Student: The target is molybdenum cofactor guanylyltransferase from Hyphomonas, with the sequence: MDRVGVAILAGGQGTRMGGRKPERHFRGRRLIDPVLDRVSAWGVPAIICVRKHGQVAANTFGQILDQPEIEGPLAGLLSALAWASSTNLDLLLTLPCDAPFLPEDLLSELKHASLDAAKPAVAASNGQRHPTCAIWPVDTLLCVTTYAGSGRRSLAGALDACEAIDVCWPDGQVDVFANINTPEDIIRLEL

The starting minibinder is: MLDQIDEKDLEKAIDKFWSSEYPHMFFFVKLKDGSTAQLLIYKNGNAKLFHDGKKYDLKLKRR

Folding the sequences together gives this model.
Amino acid sequence: MDRVGVAILAGGQGTRMGGRKPERHFRGRRLIDPVLDRVSAWGVPAIICVRKHGQVAANTFGQILDQPEIEGPLAGLLSALAWASSTNLDLLLTLPCDAPFLPEDLLSELKHASLDAAKPAVAASNGQRHPTCAIWPVDTLLCVTTYAGSGRRSLAGALDACEAIDVCWPDGQVDVFANINTPEDIIRLEL
Amino acid sequence: MLDQIDEKDLEKAIDKFWSSEYPHMFFFVKLKDGSTAQLLIYKNGNAKLFHDGKKYDLKLKRR
């Protein structure tokens, strides 16, 4: 009752960084590469959710398409939950593709919290939730599809609808959940 | 529960899904009572209907 899989949500356009963001380099590597390394180190089943075929040049994990009639990262979440259900996983951890500093203990801490509460668990730090960094019991597919049926599309709203709990990481000078969204983010985080 | 889905919506969902390369796909469908539901279809003919906070496992006949 604790088989976990990982879905990297890579279907975004990255327009704030001048377009085609997932292939942009940070410290000599693509933004997605540190996320791929982290997931590989965990040794669990994993997939990459993309909006269109070939969006990410990677063969480390299989890729699946986001649901075509749903906007935003909810489309990736639904595709990943359907995948997890059909492959008999118990839990699904979602991750963003643009967070190079994700903590090594992210999976284990979210997994334990989710199992203890029998609810989704979402990472938080510095007073903020990180809705793309969350673990979902696979049976919440019912709750997430109900939420989508209401016309709502935000991951934060889906977490609330499914009564997710927060799991907090310590505040620090470098936020381990920092996303690289703008050129200013690159300058700030390299210092 | 399959016979409660609006026949045109069900036919459109099956036709669109089978003509696609997706391994699974969600559709918003109407039921005959006018309410809405979500239909998840897999290539193996298994399906799930989500309505009114409940899940129903279905089996679709496919070519």
């Amino acid at each position: 009752m604790d088989r976990v899989g990982v879905a990297i949500l890579a279907g975004g356009q990255g327009t704030r960084m001048g377009g085609r963001k997932p292939e942009r380099h940070f410290r000599g590597r693509r933004l997605i590469d540190p996320v791929l390394d982290r997931v590989s180190a965990w040794g669990v089943p994993a997939i990459i959710c993309v909006r269109k075929h070939g969006q990410v040049a990677a063969n480390t994990f299989g890729q699946i398409l986001d649901q075509p009639e749903i906007e935003g990262p909810l489309a990736g979440l639904l595709s990943a939950l359907a995948w997890a259900s059909s492959t008999n996983l118990d839990l699904l951890l979602t991750l963003p593709c643009d967070a190079p500093f994700l903590p090594e203990d992210l999976l284990s801490e979210l997994k334990h919290a989710s199992l203890d509460a029998a609810k989704p668990a979402v990472a938080a730090s510095n007073g903020q939730r990180h809705p793309t960094c969350a673990i979902w019991p696979v049976d919440t597919l019912l709750c997430v599809t109900t939420y989508a049926g209401s016309g709502r599309r935000s991951l934060a709203g889906a977490l609330d609808a499914c009564e997710a709990i927060d799991v907090c990481w310590p505040d620090g000078q470098v936020d381990v959940f920092a996303n690289i969204n703008t050129p200013e983010d690159i300058i700030r985080l390299e210092l | 529960m399959l016979d409660q889905i609006d026949e045109k919506d069900l036919e459109k969902a099956i036709d669109k899904f089978w003509s696609s390369e997706y391994p699974h796909m969600f559709f918003f469908v109407k039921l005959k009572d006018g309410s809405t539901a979500q239909l998840l279809i897999y290539k193996n003919g298994n399906a799930k209907l989500f309505h009114d906070g409940k899940k129903y496992d279905l089996k679709l006949k496919r070519r």

Tutor: All structures and effects on binding here are a model's predictions, not measurements.

Student: The first mutation is P23->E, in a binder loop where proline makes no lasting contact with the target. What happens?

Tutor: It is predicted to bind more tightly and becomes the working design. The glutamate finds no stable partner either, so contacts don't explain the gain.

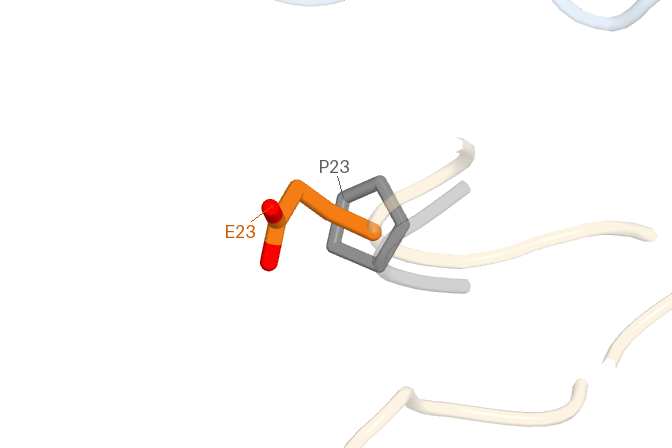
P23->E has no target residue near enough to draw; close-ups show old side chains in gray, new ones in orange and target residues in blue. The close-ups each come from a single predicted structure, whose polar contacts are dashed; a bond that most other predictions lack is treated as absent in the text.

Student: What about M25->Q/F50->L? On the binder's first strand, M25 rests on target P68; on its third, F50 covers the target's helical L141, L142 and T145.

Tutor: Predicted binding is reduced, so we keep the working design. Q25 still meets P68, but L50 misses L141. Hydrogen bonds from binder E21 to target H53 and binder H24 to target Q67 also disappear. Leucine may be too small for this patch, though either mutation could be responsible.

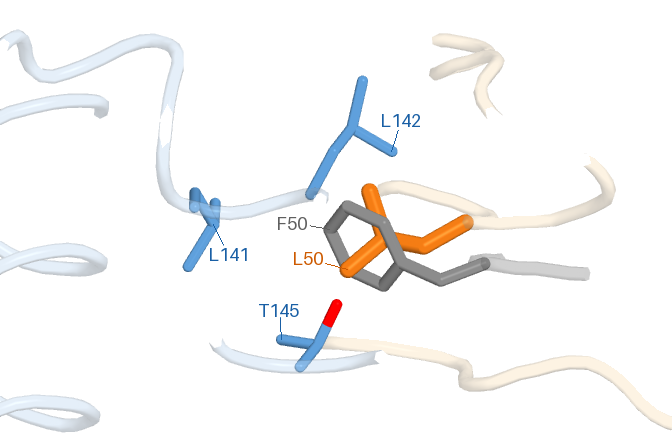
F50->L beside target L141, L142 and T145.

Student: Q38, on the binder's second strand, only grazes target T145, T146 and G149. How does Q38->M fare?

Tutor: It is expected to enhance affinity, and we carry it forward. Methionine settles against T145, and binder F28 gains contact with target I70. A flexible nonpolar chain probably suits threonine's methyl group better than an amide does.

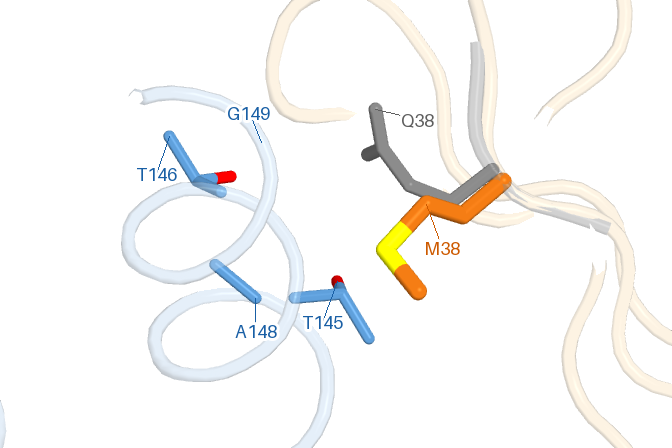
Q38->M with target T145, T146, A148 and G149.

Student: Next is E23->P/K55->Q. E23 has no stable partner, and K55, on the fourth strand, just brushes target L142.

Tutor: Predicted binding is essentially unchanged, and the working design stays. P23 remains unengaged and Q55 still only brushes L142. Either glutamate's earlier advantage matters little here, or Q55 offsets its loss.

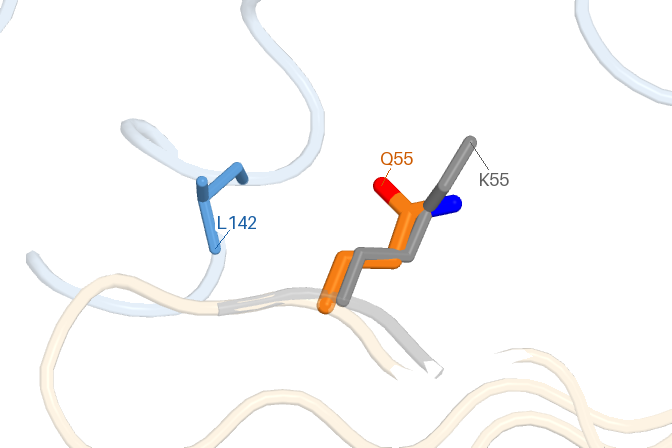
K55->Q near target L142.

Student: And F50->H, replacing the ring that lies across target L141, L142 and T145?

Tutor: It is predicted to bind much more weakly and is dropped. The model cannot place the binder with confidence. Histidine is aromatic but smaller and more polar, which likely makes it a poor cover for leucines.

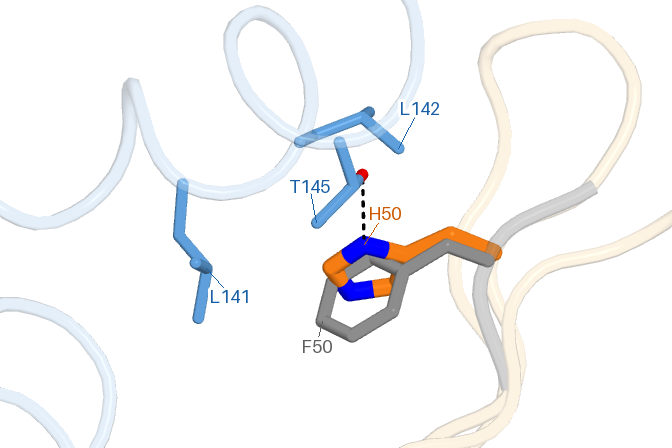
F50->H with target L141, L142 and T145.

Student: What of H24->I/M38->V? H24, on the first strand, touches target S79 and A82 and hydrogen-bonds to the S79 backbone. M38 leans on target T145.

Tutor: The pair underperforms in silico, so neither is kept. I24 touches A82 and W83 and makes a backbone hydrogen bond to target Q67, but its side chain cannot bond to S79. V38 retains T145, while binder F28 loses target I70. The missing polar bond may matter, but the effects aren't separated.

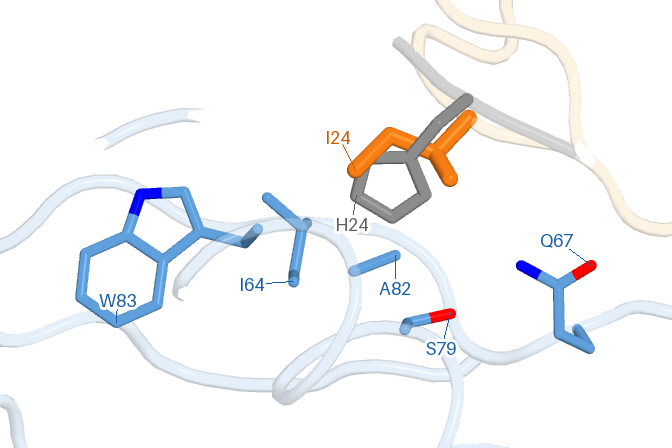
H24->I among target I64, Q67, S79, A82 and W83.

Student: Suppose that same histidine, bonded to target S79, changes alone, as H24->N?

Tutor: Predicted binding is about the same, so H24 stays. Asparagine preserves the S79 bond and A82 contact, and bonds to target Q67 through both backbone and side chain. Binder E23 reaches target I64, but binder F26 loses target L141. The gains and loss may cancel.

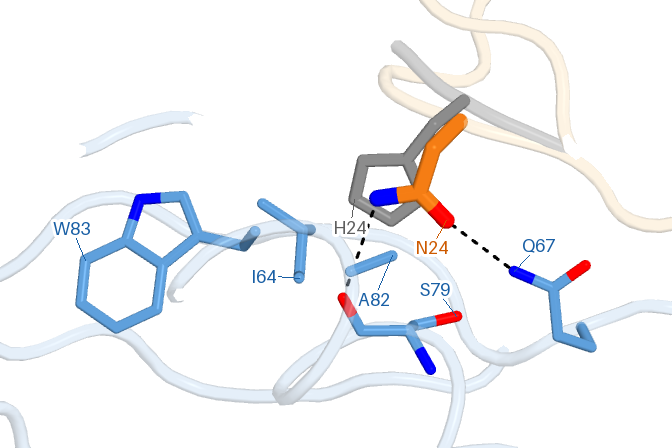
H24->N among target I64, Q67, S79, A82 and W83.

Student: Then Y42->L/K48->N. Y42, on the second strand, sits against target A82 and S86 and hydrogen-bonds to the A82 backbone. K48, on the third, skims target S85.

Tutor: This is expected to reduce affinity sharply, and we discard it. Neither new residue holds on to the target, and binder H24 loses its bond to S79. Leucine lacks tyrosine's reach and hydroxyl, a plausible cause, although N48 may contribute.

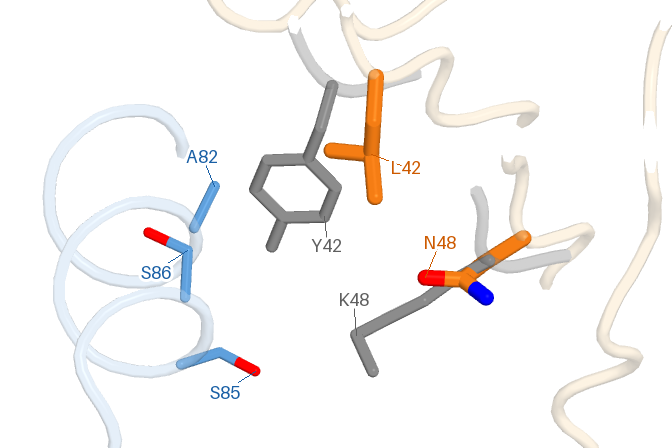
Y42->L/K48->N by target A82, S85 and S86.

Student: How about F26->L/F28->W, both on the first strand? F26 makes a backbone hydrogen bond to target Q67 and nestles among Q67, L78, A82, L141 and T145. F28 touches target I70.

Tutor: It underperforms badly in silico and isn't adopted. W28 still touches I70, but L26 retains only its Q67 interactions. Leucine seems unable to span the hollow between the target's helices, though the bulkier W28 could also interfere.

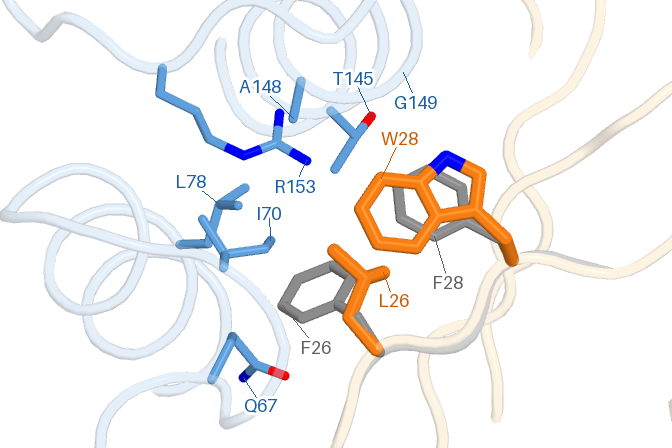
F26->L/F28->W with target Q67, I70, L78, T145, A148, G149 and R153.

Student: What does E21->D/H24->N do? Binder loop residue E21 lies against target H53, and H24 still bonds to target S79 and touches A82.

Tutor: Predicted binding is improved, making this the working design. D21 hydrogen-bonds to H53 as well as touching it. N24 again bonds to Q67 and S79, and binder E23 meets target I64. Since N24 alone made little difference, the gain probably comes from D21, by itself or together with N24. The shorter side chain may position its carboxylate better for histidine.

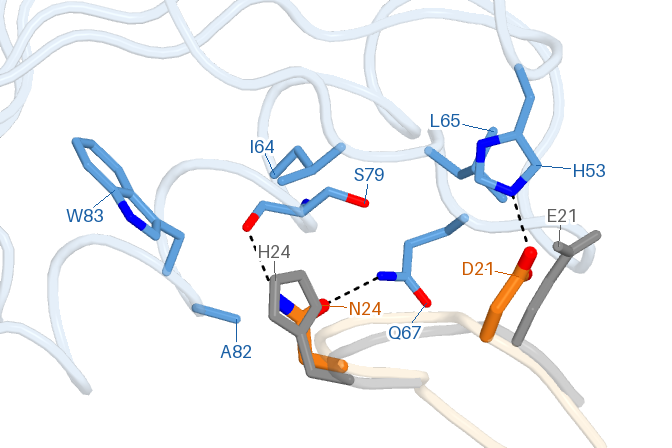
E21->D/H24->N with target H53, I64, L65, Q67, S79, A82 and W83.

Student: And F50->P, at the third-strand position facing target L141, L142 and T145?

Tutor: Predicted binding is greatly reduced, so F50 remains. Proline touches L142 and T145 but misses L141, as leucine did. It also lacks the backbone NH used in strand pairing and may distort the binder's sheet.

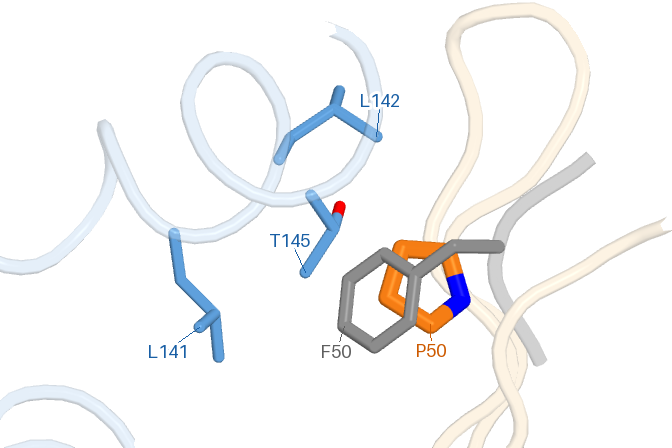
F50->P against target L141, L142 and T145.

Student: Consider Y22->K/F26->Q. Binder loop residue Y22 rests on target L65 and P68. F26 currently bonds to target Q67 and contacts Q67, L78, A82 and T145.

Tutor: That design is predicted to bind far more weakly and is set aside. No reliable binding arrangement emerges. Putting charged or polar chains on largely nonpolar surfaces is presumably costly, but we can't apportion the loss.

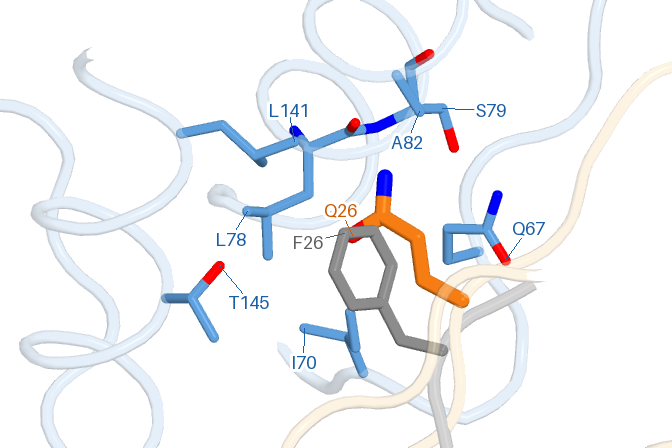
F26->Q amid target Q67, I70, L78, S79, A82, L141 and T145.

Student: What if those same rings, on target L65 and P68 and in the hollow by L78, change as Y22->L/F26->W?

Tutor: This is expected to reduce affinity greatly too, and the working design stands. The binder's placement is again uncertain. Hydrophobicity alone appears insufficient: tryptophan may crowd the hollow, or leucine may poorly replace tyrosine's flat face.

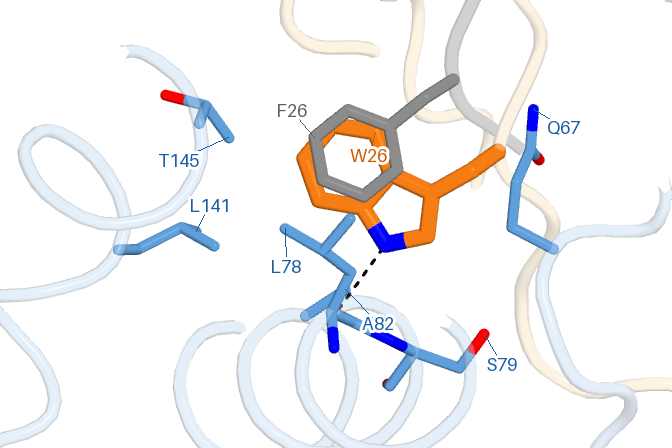
F26->W amid target Q67, L78, S79, A82, L141 and T145.

Student: Next comes K43->R/K55->E. K43 sits in a binder loop with no lasting target contact, and K55 grazes target L142.

Tutor: The pair outperforms the working design in silico and replaces it. R43 remains unengaged and E55 only grazes L142, so the contacts offer no explanation.

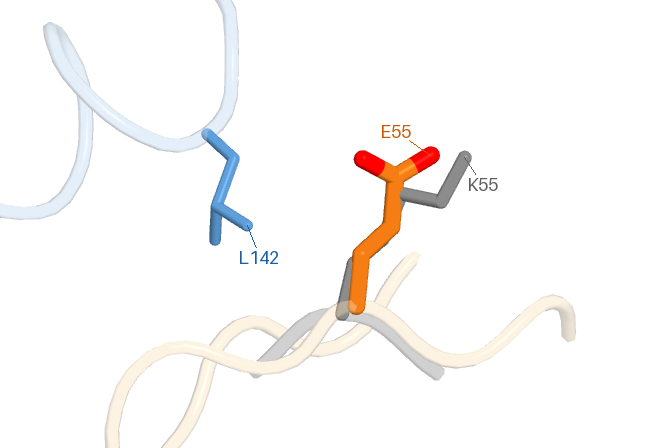
K55->E near target L142.

Student: What about F26->M/K48->E? F26 occupies its hollow beside target Q67, L78, A82 and T145, while K48 lightly touches target S85 and L141.

Tutor: It is predicted to bind more weakly, so we leave it behind. M26 keeps Q67, L78 and T145 but loses A82, and E48 only skims L141. Backbone hydrogen bonds between binder N24 and target Q67, and between binder Y42 and target A82, vanish, as does binder F28's contact with target G149. Methionine may imitate the ring only partly, though the charge reversal could also matter.

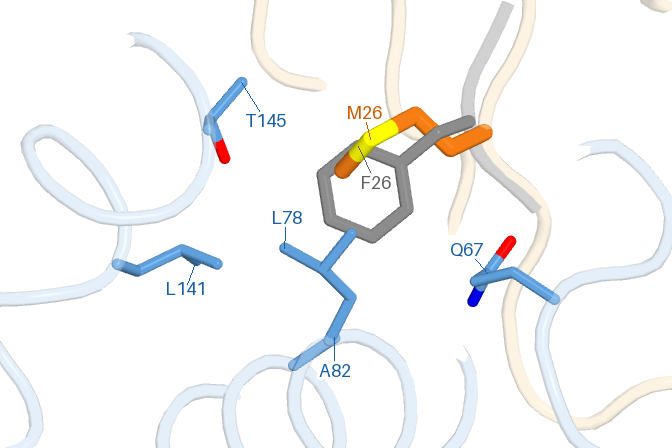
F26->M with target Q67, L78, A82, L141 and T145.

Student: And D21->N/F26->G? D21 hydrogen-bonds to target H53, and F26 fills that same hollow while bonding to target Q67.

Tutor: It underperforms by a wide margin in silico and isn't retained. N21 lets go of H53, G26 keeps only the backbone bond to Q67, and binder N24 loses its own backbone bond there. Emptying the hollow is a likely cause, perhaps compounded by losing the charge beside H53.

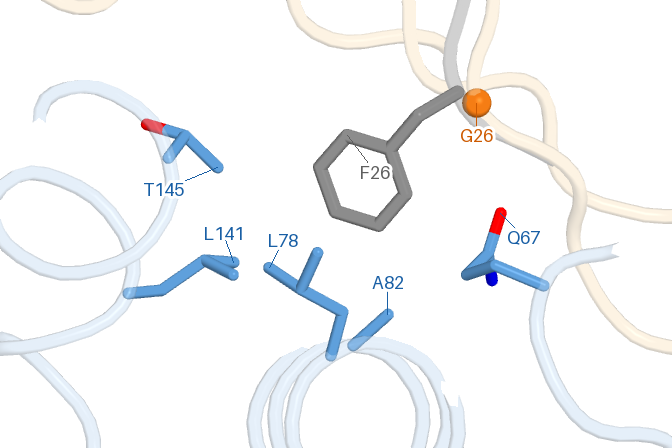
F26->G with target Q67, L78, A82, L141 and T145.

Student: How does F28->N/M38->T turn out? F28 now touches target G149, and M38 rests on target T145.

Tutor: It is expected to enhance affinity, and both mutations are kept. N28 has no lasting contact, T38 maintains T145, and binder K48 settles against target L141. Smaller side chains may let the sheet sit closer, but neither mutation can be credited alone. The ring at 28 appears dispensable in this setting.

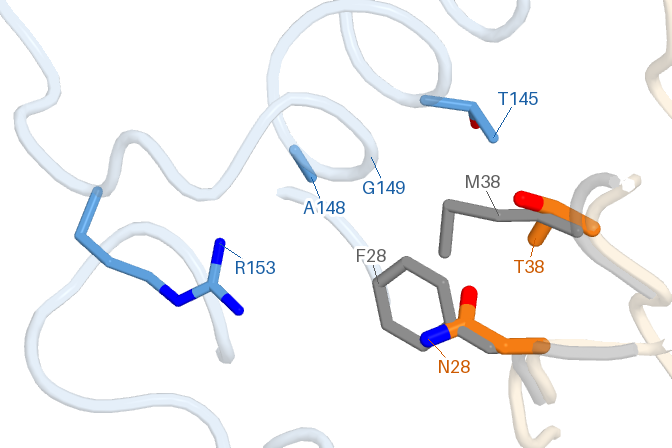
F28->N/M38->T near target T145, A148, G149 and R153.

Student: Which design is best overall?

Tutor: This last one, carrying E21->D/P23->E/H24->N/F28->N/Q38->T/K43->R/K55->E relative to the start. It is predicted to bind much more tightly than the starting design, with a confidently modelled interface.

Its sequence is: MLDQIDEKDLEKAIDKFWSSDYENMFFNVKLKDGSTATLLIYRNGNAKLFHDGKEYDLKLKRR

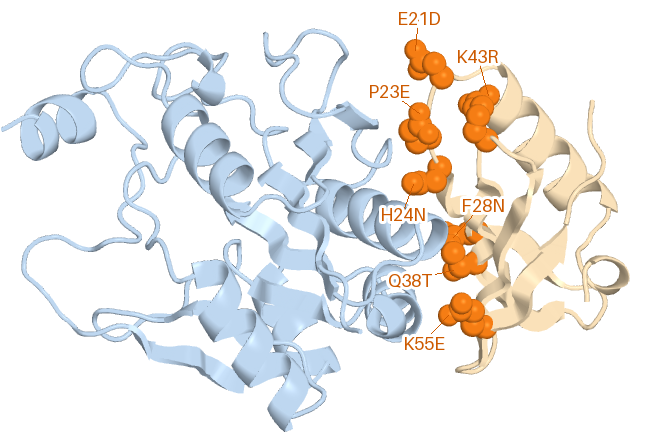
The whole final complex, with the target pale blue, the binder pale orange and side chains that differ from the start as orange spheres.

Student: So what does this target want from a binder?

Tutor: The predictions favor a sheet presenting aromatic side chains to its helices. Binder F26 fills the hollow lined by target L78, A82, L141 and T145, while its backbone bonds to Q67. Binder F50 covers target L141, L142 and T145, and binder Y42 adds a ring and a hydrogen bond at target A82. The evidence is most direct for F50, since F26 and Y42 only change alongside other residues.

Around that core, they favor short polar side chains: aspartate at binder 21 for target H53 and, alongside it, asparagine at 24 for target Q67 and S79. Binder 38 can meet target T145 with methionine or, alongside N28, threonine. Binder Y22 and M25 cover target P68, and binder L40 and K48 touch target A82 and L141, respectively. Binder K16 forms a salt bridge with target E69, though neither it nor L40 is varied.

The predictions argue against histidine or proline at 50 and against replacing the rings at 22, 26 or 42, even with other hydrophobic residues. They leave more freedom at binder 23, 28, 43 and 55, on the fringe of the interface or beyond it.